# Shaping a minibinder against a nicotinamidase

The target is a nicotinamidase from Spirochaetota, or possibly one domain of it. The site combines a strand with hydrophobic side chains, a tyrosine-bearing helix and neighbouring loops that carry charged residues.

Target sequence: MVVKLDKAVLLVLDVQNDFCPGGKLEVKDGDIVVPVINGIVNRFSKVIATMDWHPKDHVSFASNHPGMKVFDSVDVNGVNQVLWPDHCVQGTKGADFHPGLDDKYFDIILRKGTDPLWDSYSAFYENDRKTATGLEYYLKGLGVSENYICGLATDYCVFYSAIDSVKTGFNTSLIIDATRGVDVPQGNVKKAVDDMKLAGVTIVRSQDLAA

Starting binder: SKIKEKAREIIEELEKIRDSLVKKFEEILKEIKKLEGGERFKYLEAVSEVKRKIFVSILKMKLALEEIIAL

Structure prediction before any mutation:
């Protein structure tokens, strides 16, 4: 597979301390994506890094819902909200990018989940599915036609970003060895990958881009 | 109709503005990339936030005009 990158972007989702080993919302082996991503960032004309950036009173935190537990769900204005541990709290070390991530290639840092009332999985839209981040419009202005997606977590932010990337008109690829997932409920990672394929997302490996 | 035709013309102008601003932000990015370490990251964060606000606003204006066209 030939990597052709004049109109291709790498989306690096949420490679932050709290999602890596030792973090507040640890994704198993989440830090393994770091060297894989670092090996490919120079192949893209643009690199966009997203980060969860939550206020302390964020709706996604189980601690803000008395009597509820992590992985419970609540209805937020008609939208199902999975509850998480407190994580990626604004200004904390947990919200910082993993220190091994090569940030000199970053062209955009997209902070998401900043409104206490809405969680934000997708790089393109808040979870209200109405509030755009503006990323689509900027990428269209750059003449971008292809998005390559990696980072954390496969079955949440990566999944929803990939689906929105397809829906907004980009050719979309998932770099499967550069993502790790929560897998809650069990099997959710497999389901997310299968659903991405059905939506038209191409599954690639980092070695395909290095060639 | 002439109303819809004029609305489409405004959308075309908004897209020219988008393209022009994208070029200007790319120029700013080139300058940011000359900086090192924490200073580079600080400007990249700040400019990324301004960029987000601007492009969300232009998109909202386009969507509002598309509602007129759909009448």
């Amino acid at each position: 597979m030939v990597v052709k990158l004049d109109k291709a972007v790498l989306l690096v989702l949420d490679v932050q301390n709290d999602f890596c080993p030792g973090g507040k919302l640890e994704v198993k082996d989440g830090d393994i994506v770091v060297p894989v991503i670092n090996g490919i960032v120079n192949r893209f004309s643009k690199v966009i890094a997203t980060m969860d950036w939550h206020p302390k009173d964020h709706v996604s935190f189980a601690s803000n819902h008395p009597g509820m537990k992590v992985f419970d769900s609540v209805d937020v204005n008609g939208v199902n909200q999975v509850l998480w541990p407190d994580h990626c709290v604004q200004g904390t070390k947990g919200a910082d990018f993993h220190p091994g991530l090569d940030d000199k290639y970053f062209d955009i840092i997209l902070r998401k989940g900043t409104d206490p009332l809405w969680d934000s999985y997708s790089a393109f839209y808040e979870n209200d599915r109405k509030t755009a981040t503006g990323l689509e419009y900027y990428l269209k202005g750059l003449g971008v036609s292809e998005n390559y997606i990696c980072g954390l977590a496969t079955d949440y932010c990566v999944f929803y970003s990939a689906i929105d990337s397809v829906k907004t008109g980009f050719n979309t690829s998932l770099i499967i060895d550069a993502t790790r997932g929560v897998d809650v409920p069990q099997g959710n990672v497999k389901k997310a990958v299968d659903d991405m394929k059905l939506a038209g997302v191409t599954i690639v490996r980092s070695q395909d881009l290095a060639a | 109709s002439k109303i819809k035709e004029k609305a489409r013309e405004i959308i075309e102008e908004l897209e020219k503005i988008r393209d022009s601003l994208v070029k200007k932000f790319e120029e700013i990015l080139k300058e940011i990339k000359k900086l090192e370490g924490g200073e580079r990251f600080k400007y990249l964060e700040a400019v990324s936030e301004v960029k987000r606000k601007i492009f969300v606003s232009i998109l909202k204006m386009k969507l509002a005009l598309e509602e007129i066209i759909a009448l």

The binder meets this site with two helices. It has 71 residues, so higher numbers belong to the target, including the strand from Ile108 to Arg111 and the helix holding Tyr137 and Tyr138. Target residues with lower numbers are always marked as such.

All structures and binding effects here come from a computer model, and none is measured. Each step makes one or more swaps in the current lead, the best design so far.

## Step 1: E26R, E45K and L59I

What happens when two glutamates turn positive and a leucine becomes isoleucine?

Result: A large predicted loss, and the starting design stays.

Binder Glu26 and Glu45 form salt bridges with the target's Lys46 and Arg111, while Leu59 rests against Tyr137. The variant cannot be placed reliably. Repulsion between like charges is a plausible cause, though no swap is tested alone.

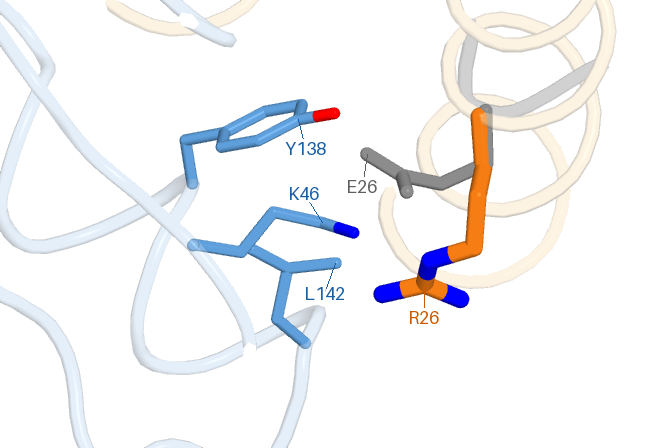
E26R laid onto the earlier pose, with the old side chain gray, the new one orange and target Lys46, Tyr138 and Leu142 blue. Dashes in these pictures mark polar contacts in a single prediction; the text goes by what most predictions agree on, which may be fewer bonds.

## Step 2: S48I

How does isoleucine fare in place of a small serine on helix 2?

Result: The swap is predicted to be very harmful and is dropped.

Ser48 lies against target Ile109 and hydrogen-bonds to its backbone. Isoleucine has no hydroxyl and probably crowds the strand, although the model offers no dependable arrangement to confirm this.

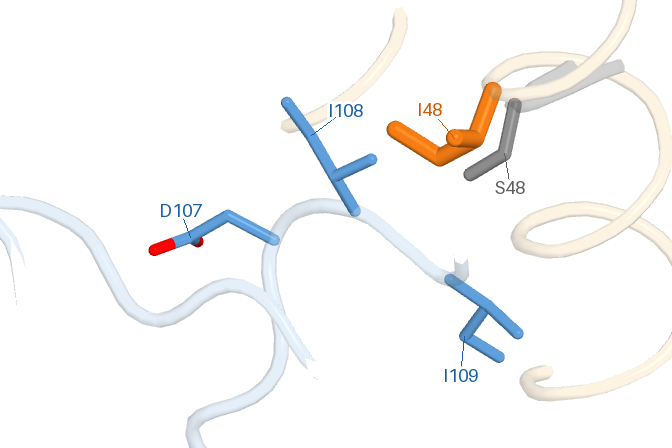
S48I superimposed on the earlier pose, beside target Asp107, Ile108 and Ile109.

## Step 3: V56I

What does an extra carbon do at position 56 of helix 2?

Result: It is predicted to be harmless but brings no gain, so valine stays.

Both side chains touch target Thr133, suggesting room for either. Elsewhere, binder Arg40 loses its hydrogen bond to the Lys104 backbone at no evident cost.

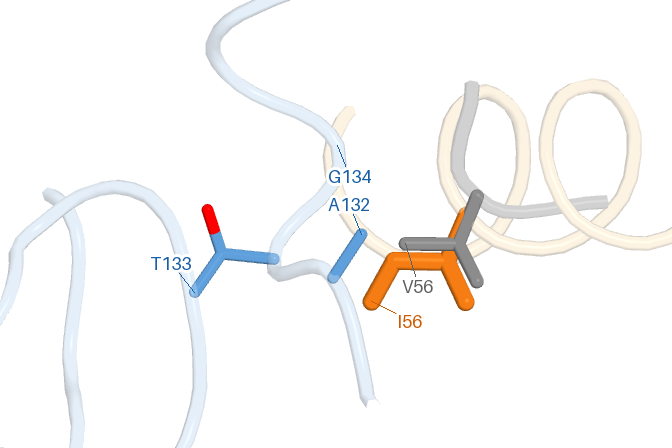
V56I with target Ala132, Thr133 and Gly134.

## Step 4: R52Q

What if an arginine in helix 2 becomes a neutral glutamine?

Result: The predicted effect is positive, and R52Q enters the current lead.

Arg52 simply leans on target Leu110. Gln52 keeps that contact and adds hydrogen bonds to the backbone of Arg111 and Thr133. An amide can both donate and accept such bonds, which likely suits this exposed backbone. Binder Lys51 also gains a bond to the Asp107 backbone, while Glu26 loses its bond to Tyr138.

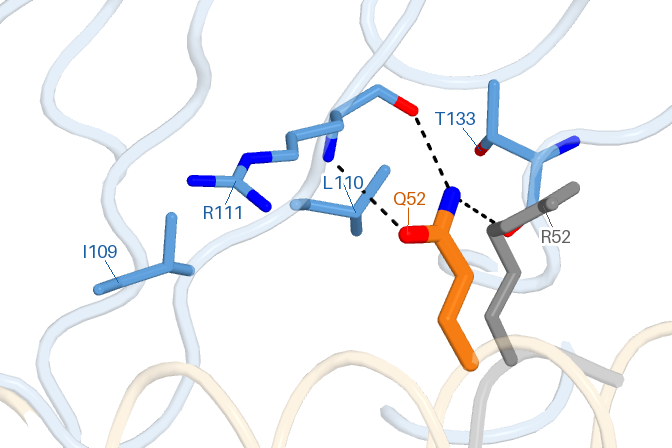
R52Q among target Ile109, Leu110, Arg111 and Thr133.

## Step 5: E26F and L44Y

How does the binder respond to a new aromatic ring on each helix?

Result: The variant is far inferior by the score, and neither swap is kept.

Phe26 cannot replace the salt bridge to target Lys46, and tyrosine may be too bulky where Leu44 fits against Phe106 and Ile109. With no trustworthy pose, either explanation remains possible.

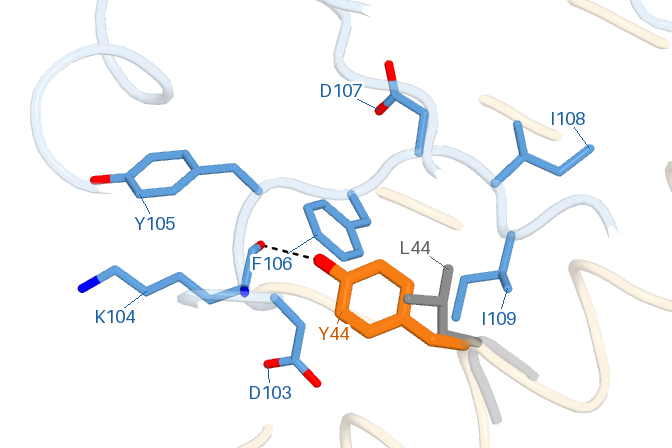
L44Y and the target stretch from Asp103 to Ile109.

## Step 6: Q52D

What follows when position 52 takes a shorter, negative aspartate?

Result: The predicted effect is strongly negative, so Gln52 remains.

Asp52 only grazes target Ile109, Leu110 and Thr133, without glutamine's backbone bonds. Its binder neighbour Lys51 also loses hydrogen bonds to Asp107 and Tyr138. Polarity alone seems insufficient: reach and a hydrogen-bond donor probably matter too.

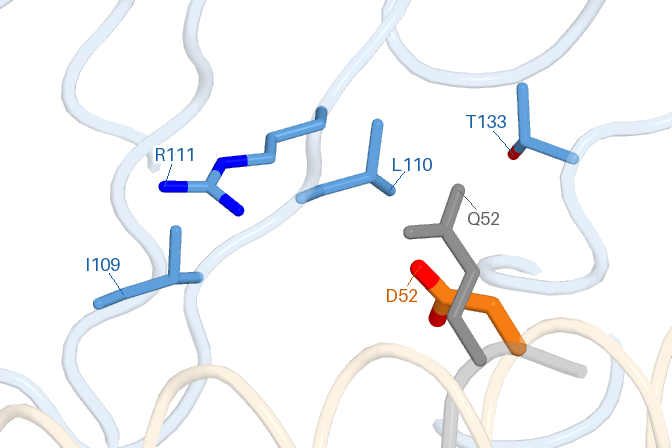
Q52D facing target Ile109, Leu110, Arg111 and Thr133.

## Step 7: R18Q, E26L and Q52D

What if that aspartate comes with two charges removed from helix 1?

Result: Another large predicted loss leaves the current lead in place.

The swaps replace Arg18, which lies along target Tyr137, Lys140 and Gly141, and remove the acid paired with target Lys46. The variant's placement is uncertain. Since Q52D is damaging alone, this says little about the other two.

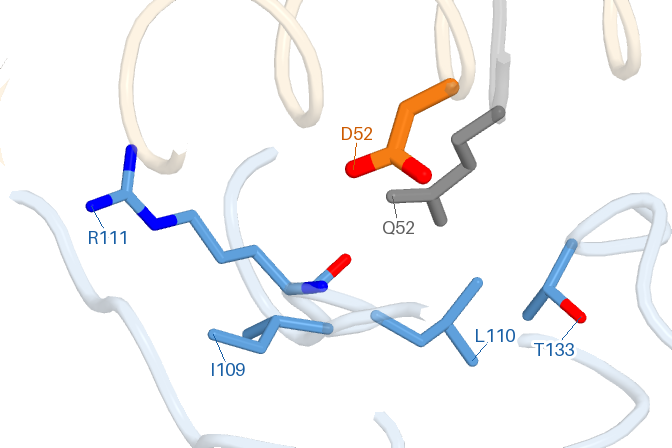
Q52D in the triple variant, with target Ile109, Leu110, Arg111 and Thr133.

## Step 8: R18D and K51W

How do aspartate and tryptophan compare with two long, positive side chains?

Result: They are far inferior by the score and are discarded.

Asp18 hardly reaches target Tyr137. Trp51 sits against Ile108, Leu110 and Tyr138 but lacks lysine's hydrogen bonds to Tyr138 and the Asp107 backbone. Binder Gln52 also loses its bond to Thr133. The added hydrophobic contact apparently cannot repay these losses.

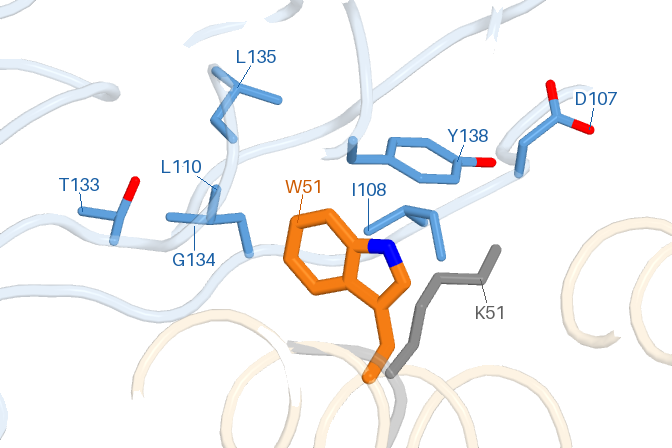
K51W near target Asp107, Ile108, Leu110 and Tyr138.

## Step 9: V56I and L59Y

What comes of enlarging two side chains along helix 2?

Result: A predicted gain, and both swaps join the current lead.

Ile56 keeps valine's contact with target Thr133. Where Leu59 meets only Tyr137, Tyr59 also reaches Ala132 and Tyr125, hydrogen-bonding to the latter. V56I alone makes no difference in step 3, which hints at the tyrosine, although that test uses an earlier lead.

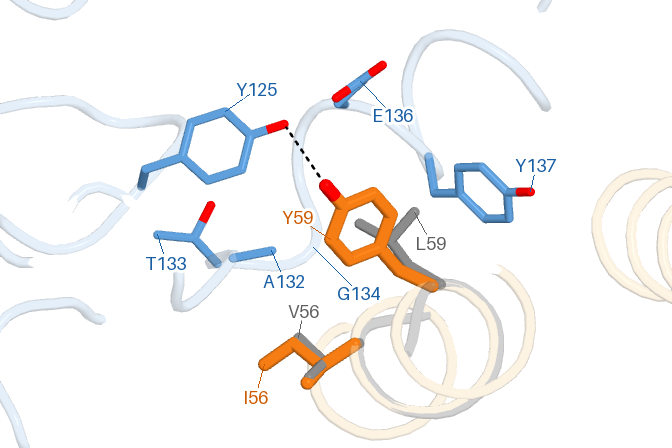
L59Y and V56I with target Tyr125, Ala132, Thr133 and Tyr137.

## Step 10: E15W, R18S and K33M

What happens when three charged residues of helix 1 become neutral?

Result: The combination is predicted to be harmful and is set aside.

Trp15 covers target Tyr137 and Lys140, where glutamate makes little contact. However, Ser18 gives up most of arginine's packing, and Met33 loses the salt bridge to Asp107. Those losses may outweigh what the ring adds.

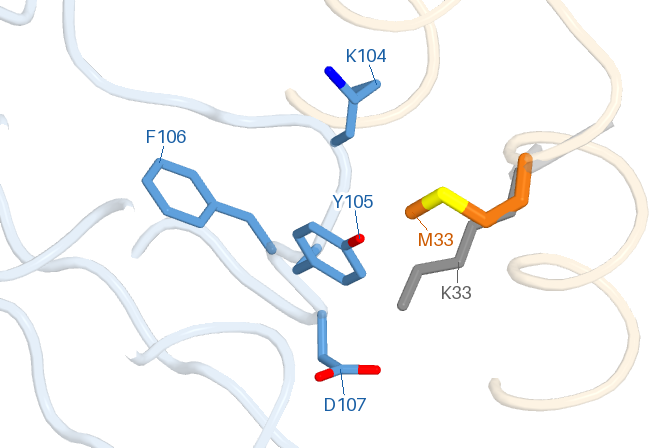
K33M beside target Lys104, Tyr105, Phe106 and Asp107.

## Step 11: E15Q, F41Y and S48V

How does the design take an amide at 15, a hydroxyl at 41 and valine at 48?

Result: The predicted loss is large, and nothing carries forward.

The model finds no convincing pose. In the current lead, Glu15 only brushes the target, while Phe41 nestles against hydrophobic Phe97 and Ile109. Val48, like isoleucine earlier, cannot make serine's bond to the Ile109 backbone, so it is a reasonable but unproven suspect.

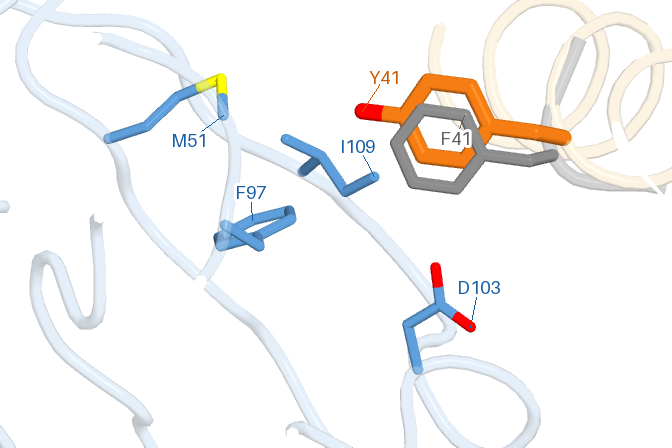
F41Y with the target's Met51, Phe97, Asp103 and Ile109.

## Step 12: E26F and F55N

What if helix 1 gains a phenylalanine while helix 2 gives one up?

Result: The pair is predicted to be very harmful, so the current lead stands.

Phe26 finds no lasting contact to replace the salt bridge with target Lys46. Asn55 still meets Gly134 and Tyr138 and adds Tyr137, but a small amide probably covers these rings poorly. Binder Lys51 also loses its bond to Tyr138.

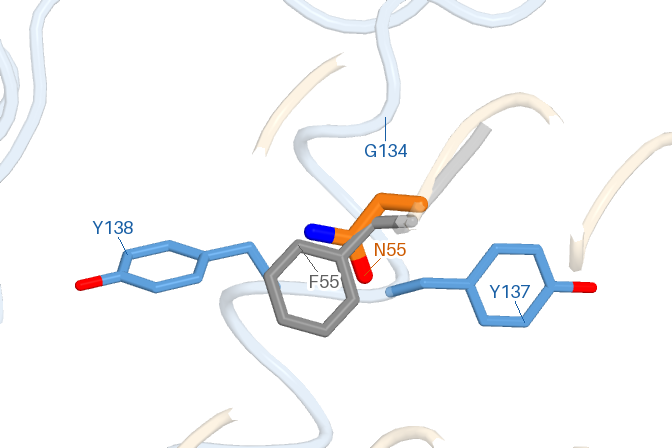
F55N against target Gly134, Tyr137 and Tyr138.

## Step 13: R40I, Q52M and I58R

What is the effect of two new hydrophobic residues and a relocated arginine on helix 2?

Result: The predicted effect is strongly negative, and all three are dropped.

The swaps remove Arg40's salt bridge to target Asp103 and Gln52's backbone-binding amide, and put a charge where Ile58 touches Tyr137. Any of these could matter, and the modelled complex is too uncertain to separate them.

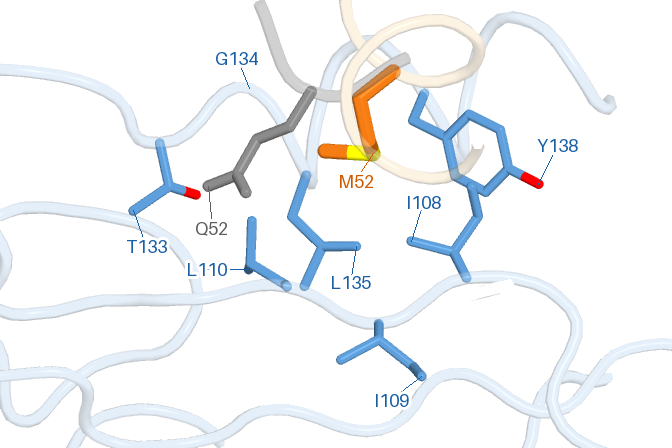
Q52M near target Ile108, Leu110, Thr133 and Tyr138.

## Step 14: E27P, F55M and Y59L

How does a proline in helix 1 fare alongside methionine at 55 and a return to leucine at 59?

Result: The variant is superior by the score and becomes the current lead.

Met55 keeps phenylalanine's contacts with target Gly134 and Tyr138 and adds Tyr137, perhaps because a flexible hydrophobic chain adapts to both rings. Leu59 retains Tyr137 but gives up Tyr125 and Ala132. Position 27 has no stable target contact before or after, and proline usually strains a helix. The contacts explain this gain only in part.

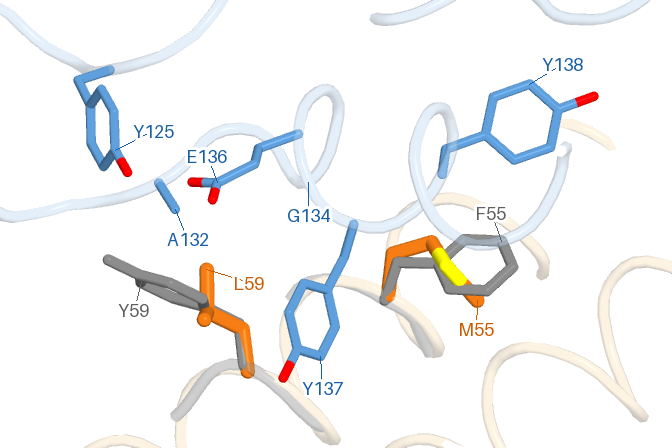
F55M and Y59L with target Tyr125, Ala132, Gly134, Tyr137 and Tyr138.

## Step 15: E15M, E45W and Q52W

What do a methionine and two tryptophans do in place of three polar residues?

Result: They bring a large predicted loss and are not kept.

Met15 trades a hydrogen bond to target Tyr137 for packing. Trp45 spreads over the target's Met51, Trp53, Ile109 and Arg111 but loses glutamate's salt bridge, although binder Glu49 now pairs with Arg111. Trp52 touches more surface and bonds to the Ile109 backbone instead of Arg111 and Thr133. Binder Met55 and Ile56 lose contacts, suggesting that the bulk displaces helix 2.

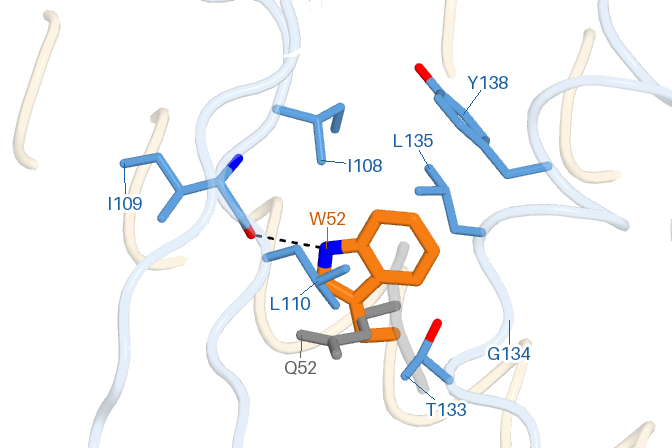
Q52W among target Ile108, Ile109, Leu110, Leu135 and Tyr138.

## Step 16: D19L, K51G and L59Y

What if tyrosine returns at 59, with leucine at 19 and glycine at 51?

Result: This design is inferior by the score, leaving the current lead unchanged.

Leu19 settles against target Gly141, which aspartate only skims, and Tyr59 regains Ala132 without the bond to Tyr125. Gly51 loses all of lysine's contacts with Asp107, Ile108 and Tyr138 and may loosen the helix. That is a plausible cause, though it is not isolated.

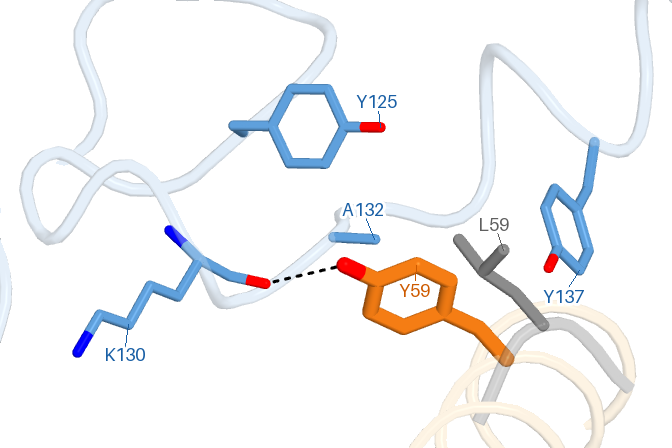
L59Y beside target Tyr125, Lys130, Ala132 and Tyr137.

## Step 17: R18H, R40M and L59E

How does the binder respond to losing two arginines and gaining a glutamate?

Result: The set is predicted to be very harmful and is discarded.

No reliable pose emerges. Histidine may not match Arg18's reach along the target helix, Met40 cannot form a salt bridge with Asp103, and Glu59 puts a charge where leucine meets Tyr137.

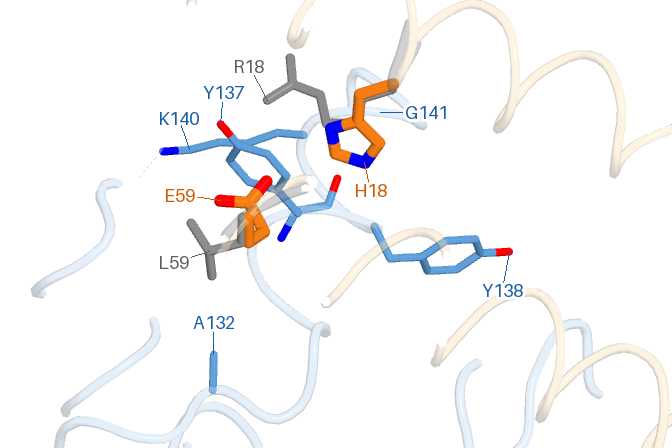
R18H and L59E laid onto the earlier pose, with target Ala132, Tyr137, Lys140 and Gly141.

## Step 18: E15L

What changes when leucine alone replaces glutamate at 15?

Result: The predicted effect is about neutral, and Glu15 stays.

A hydrogen bond to target Tyr137 gives way to packing on the same residue, while binder Arg18 and Lys62 lose touch with Gly141 and Tyr137, respectively. This position seems to accept either chemistry.

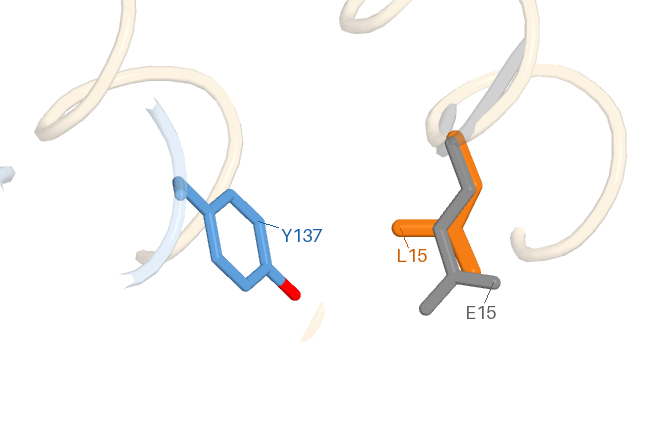
E15L next to target Tyr137.

## What this target wants from a binder

The best design comes from step 14 and carries E27P, R52Q, F55M and V56I. It is far superior to the start by the score, and its interface is predicted with confidence.

Final binder: SKIKEKAREIIEELEKIRDSLVKKFEPILKEIKKLEGGERFKYLEAVSEVKQKIMISILKMKLALEEIIAL

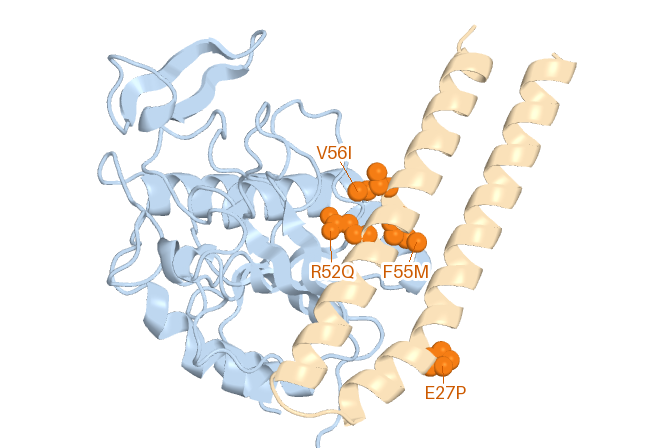
The final complex, with the target pale blue, the binder pale orange and side chains that differ from the start as orange spheres.

Along the target strand, the predictions favor side chains that hydrogen-bond to backbone. Single swaps support a small Ser48 and a neutral Gln52, while combined swaps suggest keeping Lys51.

Around these, they favor hydrophobic packing: Phe41 and Leu44 by target Ile109, valine or isoleucine at 56 by Thr133, and Val22, Met55, Ile58 and Leu59 on the tyrosine-bearing helix, flanked by the long Arg18. They also favor keeping matched charges, with binder Glu26, Lys33, Arg40 and Glu45 facing target Lys46, Asp107, Asp103 and Arg111, respectively. These preferences rest mostly on grouped swaps and modelled contacts, so they are less certain.

The predictions argue against branched hydrophobic residues at 48, aspartate at 52, broken salt bridges, and bulky rings in place of the polar residues of helix 2, even when those rings touch more of the target.